User: How does this starting minibinder sit on its target, a sulfotransferase domain-containing protein from Gammaproteobacteria?

Target: MTDISTSPESTLPKVTRVYQNHHIDSTRWQVLKPRPDDIIVATTQKSGTTWVQKIVSLLIFQNEEPSGPFHDISVYVDMRLSDREELAKTLEAQSHRRFLKTHLALDGFPFHPEVKHIFVSRDGRDMAMSLWNNYHNYSPDFLEMIVNYPGRVGDAFPPAGDDIHEFLDNWLSKGWFDWEGDGYPYWSNLHCVKTWWEYRHLPNILFVHYADLLKDRQGQIKRIADFLNIDVTPEYLETVTEDASFDSMKKKAGQDIPMAKLFFEGGSDIFINKGTNGRWKDVMTPEQLALYDRRIEALLTPECAHWLEHGGTIE

Starting design: SYDDADINDILRNLNPDKLREIFRIYRRSKETGDDSPEARLARKLVEILFLIFFDGDDGFFGFYLR

Expert: Binder helix 3 lays F50, F53 and F54 against largely hydrophobic target residues, while its D55 pairs with target K101. The following loop and helix 4 reach target T50, and helix 2 rests against target M145. All structures and binding changes here are computed predictions, not observations. Each step builds on the baseline, the best design so far.

User: Binder D55 touches target H23 and Y76 and bonds with K101 and H103. Would D55->E mature affinity?

Expert: No, predicted affinity stays flat, so D55 remains. Glutamate keeps the salt bridge to target K101 and the hydrogen bond to H103, suggesting either acid fits.

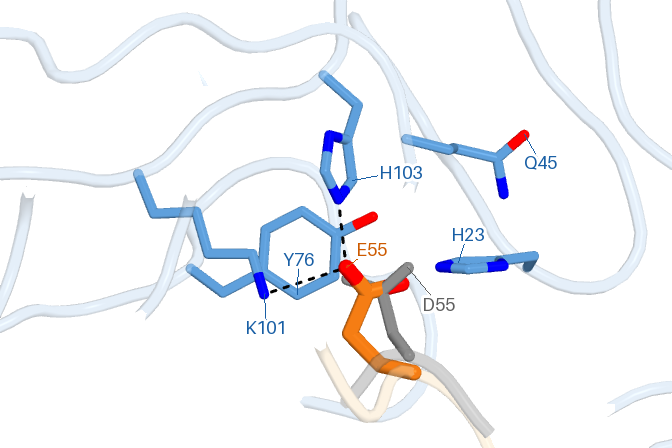
D55->E near target K101 and H103, with the old side chain gray, the new one orange and target residues blue. In every panel, a dashed line is a polar contact in that particular model; only those that persist from model to model count as bonds in the text.

User: Binder L19 contacts target M145, L262 and F263, binder G62 grazes target A253, and binder F63 meets target T50, K54, F70 and M249. Is L19->G with G62->L and F63->E an upgrade?

Expert: No, more of a predicted sidegrade, and it is dropped. Binder L62 reaches target K251 and F271, and binder E63 pairs with target K54, perhaps offsetting the lost packing.

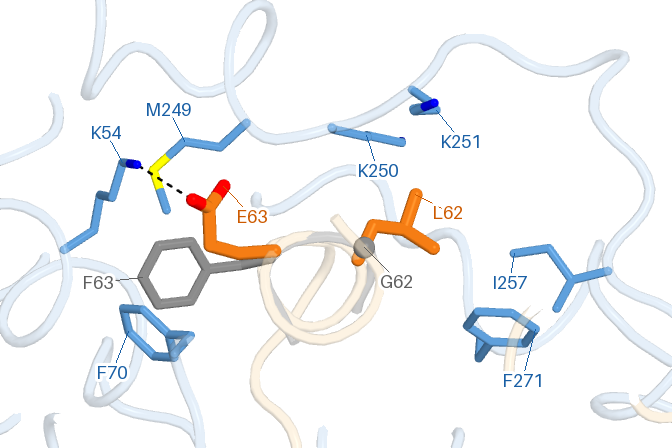
F63->E and G62->L near target K54, F70, K251 and F271.

User: Binder F61 rests on target I257 and F271. Does the F61->P variant bind more tightly than the baseline?

Expert: No, about as tightly in the model, so F61 stays. Proline keeps both contacts and adds target A253, so the aromatic ring seems dispensable.

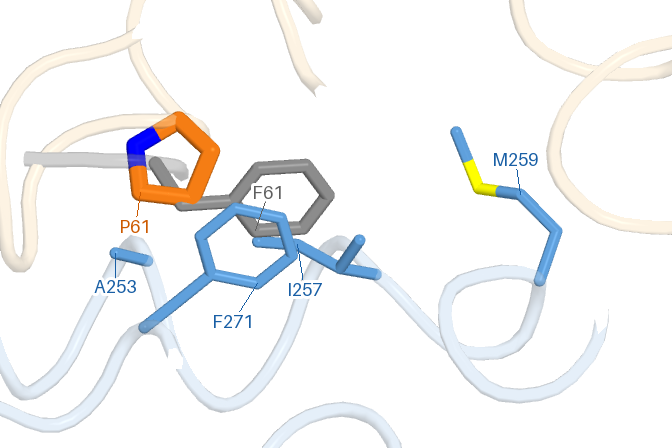
F61->P near target A253, I257 and F271.

User: Binder E47 touches target M79 and S82, near the like-charged E86. Does E47->S improve complementarity?

Expert: No, predicted binding is unchanged, and E47 stays. Serine touches only target S82, so reduced repulsion may balance reduced packing.

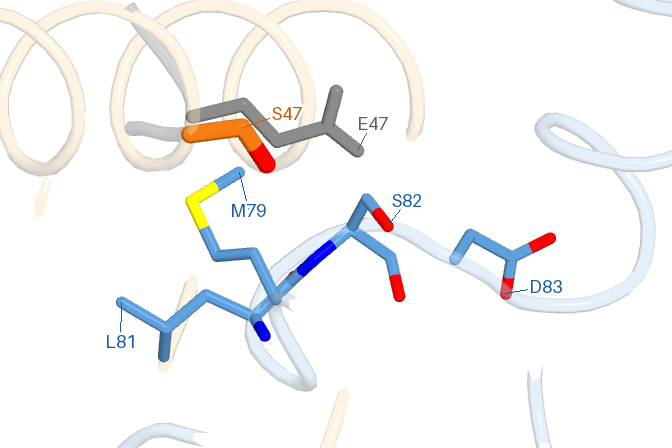
E47->S near target M79, L81 and S82.

User: Binder L51 lies against target H71 and Y76. Suppose someone swaps in L51->E. Would that be an upgrade?

Expert: Yes, a predicted upgrade, and it becomes the baseline. Glutamate still touches target Y76, hydrogen-bonds to H71 and forms a salt bridge with K101. It probably satisfies polar partners that leucine cannot.

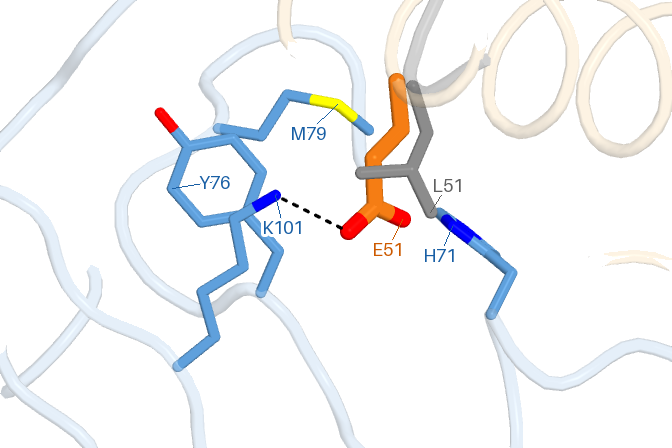
L51->E near target H71, Y76 and K101.

User: Binder I7 grazes target P69, binder I48 touches target P69 and H71, and binder F50 sits among target H23, M79, L81, I146 and V147. Would I7->M, I48->R and F50->Y together mature affinity?

Expert: No, they erode predicted affinity and are dropped. Binder M7 has no stable contact, R48 pairs with target D72, and binder Y50 hydrogen-bonds to target H23. Binder K44 loses its own bridge to target D72, so arginine may merely displace it, though no substitution can be blamed individually.

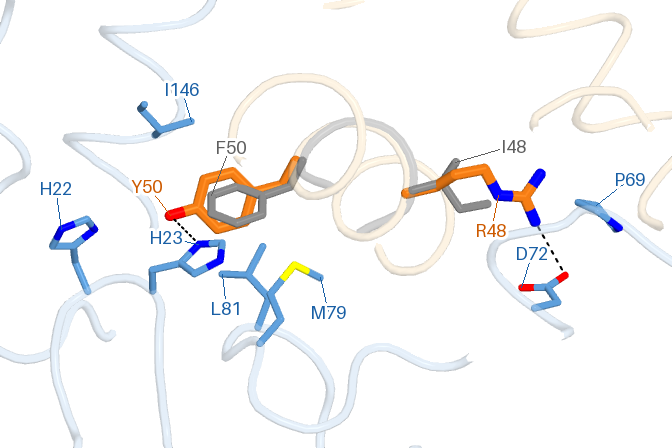
F50->Y and I48->R near target H23, P69 and D72.

User: Binder F23 touches target M145 and I146, binder F50 sits as before, and binder F63 contacts target T50, Q53, K54, F70 and M249. Is F23->W with F50->Y and F63->V an upgrade?

Expert: Yes, a predicted upgrade, and all three join E51 in the baseline. Binder W23 spreads over target E144, M145, N148 and Y149. Binder Y50 hydrogen-bonds to target H23, and binder V63 keeps target T50, K54 and F70. Helix 2 also gains contact with target P150 and a salt bridge to E144. That broader footprint may help, but the credit belongs to the set.

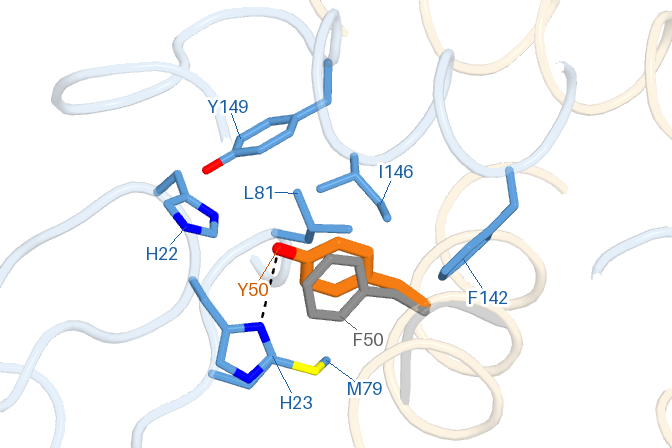
F50->Y near target H23, M79, L81 and I146.

User: Binder E51 bonds with target H71 and K101, binder F54 nestles among target H22, H23, F142, I146, F157, Y186 and W187, and binder D58 hydrogen-bonds to target N273. Does a variant with E51->L, F54->L and D58->P bind more tightly?

Expert: No, less tightly by prediction, so the baseline holds. Binder L51 loses the polar bonds, L54 reaches less of the aromatic pocket, and P58 touches target F271. Undoing the earlier gain at 51 likely contributes, and the smaller side chain at 54 may too.

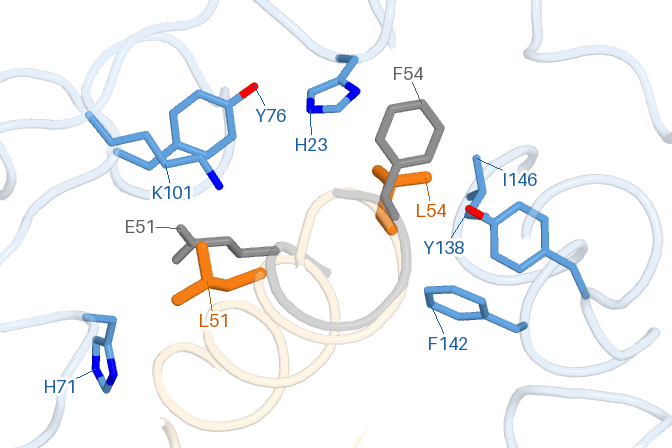
F54->L and E51->L near target H23, H71, K101 and F142.

User: Binder E51 also touches target Y76 and M79. Does E51->Y improve complementarity?

Expert: No, predicted binding worsens, and E51 stays. Tyrosine keeps those neighbours and hydrogen-bonds to target Q53 and the S74 backbone, which apparently cannot replace the salt bridge to K101.

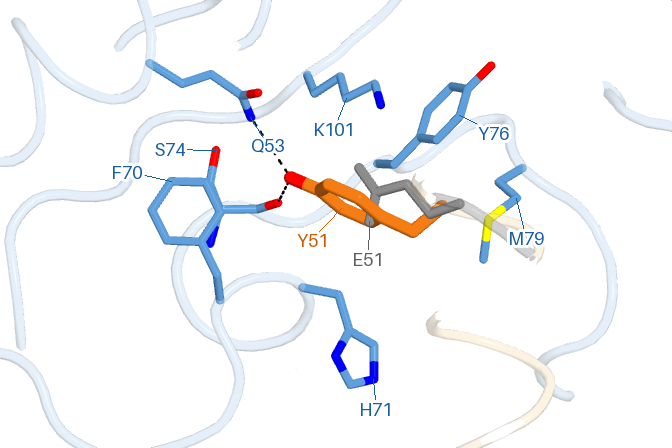
E51->Y near target Q53, S74 and K101.

User: Suppose E51->F replaces that same partner of target H71 and K101. Would that be an upgrade?

Expert: No, a large predicted downgrade, also discarded. Phenylalanine lies against target H71, Y76, M79 and K101 without polar bonds, and binder Y50 loses its hydrogen bond to target H23. Lacking even tyrosine's hydroxyl, the ring probably covers polar groups without satisfying them.

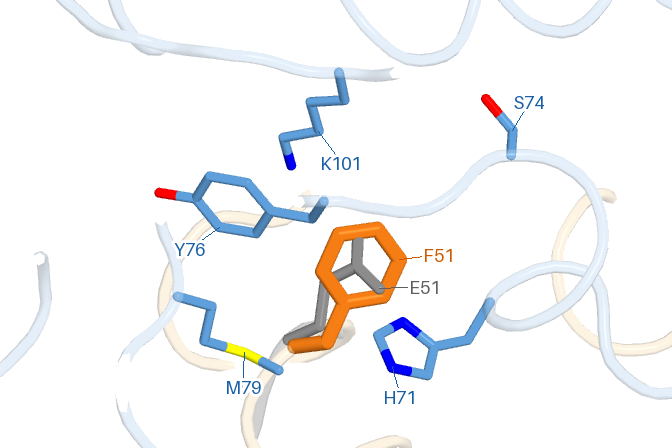
E51->F near target H71, Y76 and K101.

User: Binder I7 touches target P69, binder L49 touches target F263, and binder D57 hydrogen-bonds to the backbone of target T49 and T50. Would I7->V, L49->E and D57->N mature affinity?

Expert: No, they sharply erode predicted affinity and are dropped. The binder shifts position. Its V7 still meets target P69, but its E49 and N57 make only glancing contact. Placing a charge beside a hydrophobic patch, or removing one from a backbone-binding site, could be responsible.

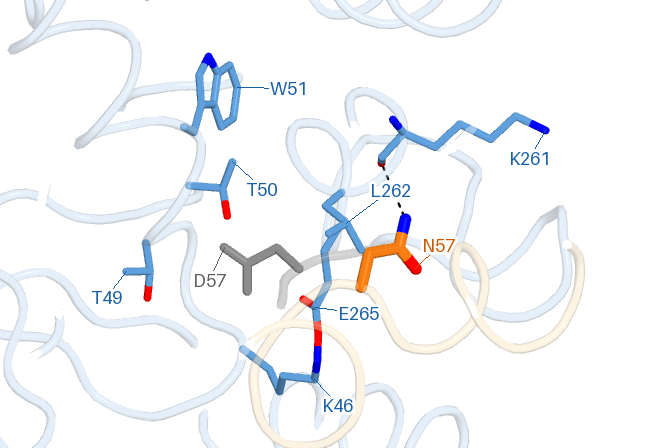
D57->N near target K46, T49 and T50.

User: Binder F53 contacts target F142, M259, A260, F263, F264 and F271. Binder D58 bonds to target N273, and binder R66 to target E65, P66 and G68. Is F53->V with D58->P and R66->S an upgrade?

Expert: No, a predicted sidegrade, so the baseline stands. Binder V53 touches target Y138, F142, F263 and F264, while binder P58 meets target F264 and F271, perhaps compensating for the missing ring. Binder S66 has no lasting contact. Binder D57 also loses its bonds to the target backbone, so their loss alone may not explain the previous step.

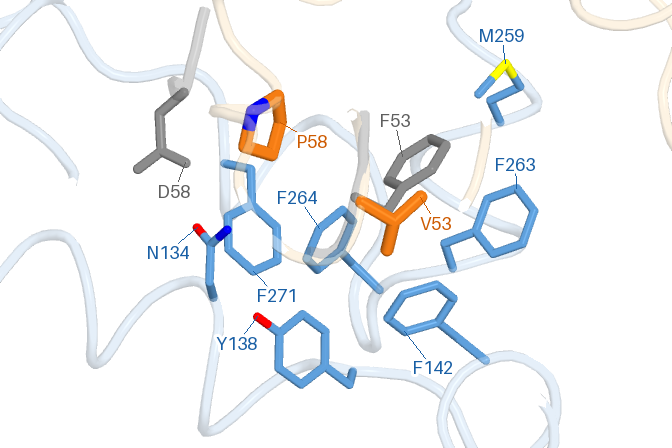
F53->V and D58->P near target F142, F263, F264 and F271.

User: Binder I48 rests on target P69 and H71. Does the I48->V variant bind more tightly?

Expert: No, just as tightly in the model, and I48 stays. Valine keeps only target H71, suggesting the P69 contact matters little.

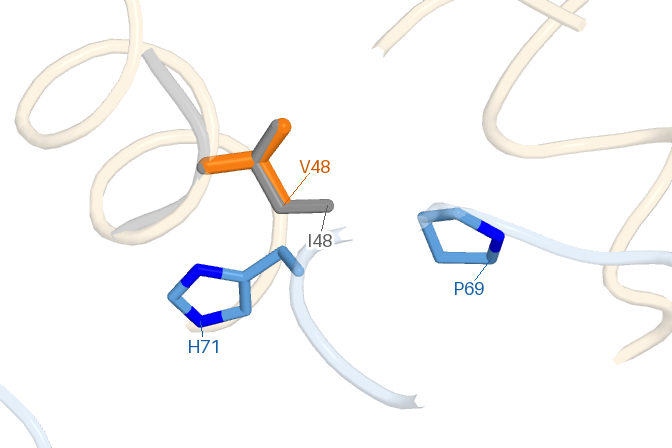
I48->V near target P69 and H71.

User: Binder R12 grazes target P258, binder I48 sits as before, and binder Y50 bonds to target H23 beside M79, L81 and I146. Do R12->E, I48->V and Y50->H improve complementarity?

Expert: No, predicted binding worsens, and none is kept. Binder E12 stays peripheral and V48 touches target H71. Binder H50 hydrogen-bonds to target H23 and the I146 backbone but stops packing against H23, and helix 2 loses contacts with target D141, Y149 and P150. Since I48->V alone is neutral, the other substitutions are likelier causes.

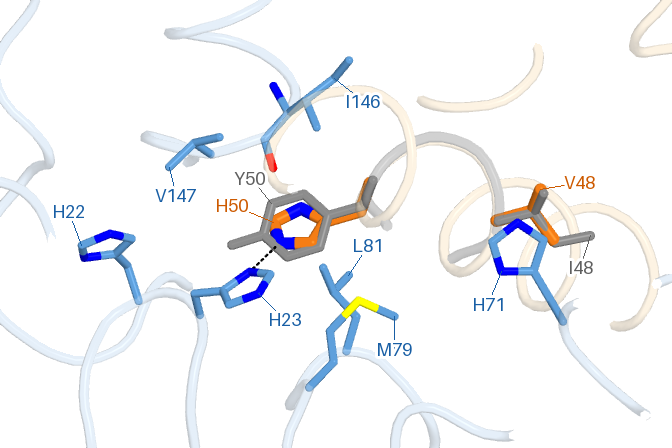
Y50->H and I48->V near target H23, H71 and I146.

User: Binder L19 touches target F263. Suppose someone swaps in L19->F. Would that help binding?

Expert: No, the prediction is a wash, so L19 stays. Phenylalanine adds target D141, M145 and L262, and the contacts do not explain why that brings no gain.

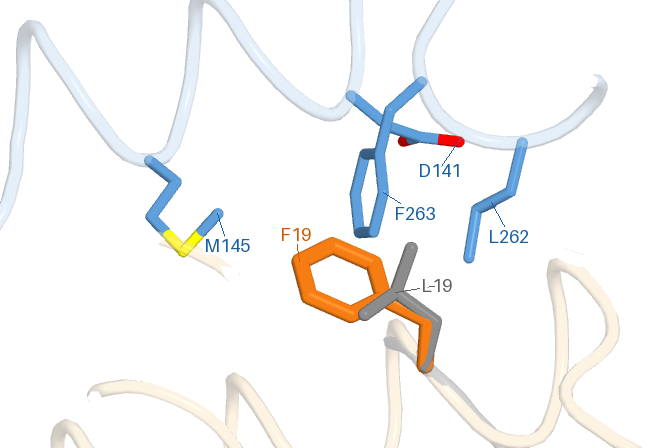
L19->F near target D141, M145, L262 and F263.

User: Which design comes out best?

Expert: The one carrying F23->W, F50->Y, L51->E and F63->V. It is predicted to bind far better than the start, with a confidently modelled interface.

Final design: SYDDADINDILRNLNPDKLREIWRIYRRSKETGDDSPEARLARKLVEILYEIFFDGDDGFFGVYLR

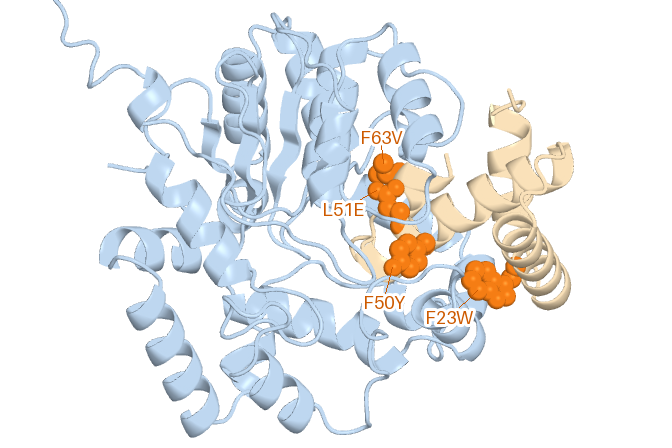
The final complex, with the target pale blue, the binder pale orange and side chains that differ from the start as orange spheres.

User: What does this target want from a binder?

Expert: The predictions favor acids at binder 51 and 55, facing target K101, with glutamate at 51 the clearest single gain. Around them they favor hydrophobic packing from binder L49, Y50, F53 and F54, plus W23 on helix 2 and D57 in the loop, though that evidence comes from combined substitutions, and one set tolerates valine at 53. Binder positions 19, 47, 48, 61 and 63 appear more forgiving.

They disfavor leucine or an aromatic ring at binder 51, especially phenylalanine. Combined steps also suggest caution about charging 49, neutralizing 57, shrinking 54, or placing arginine at 48 or histidine at 50.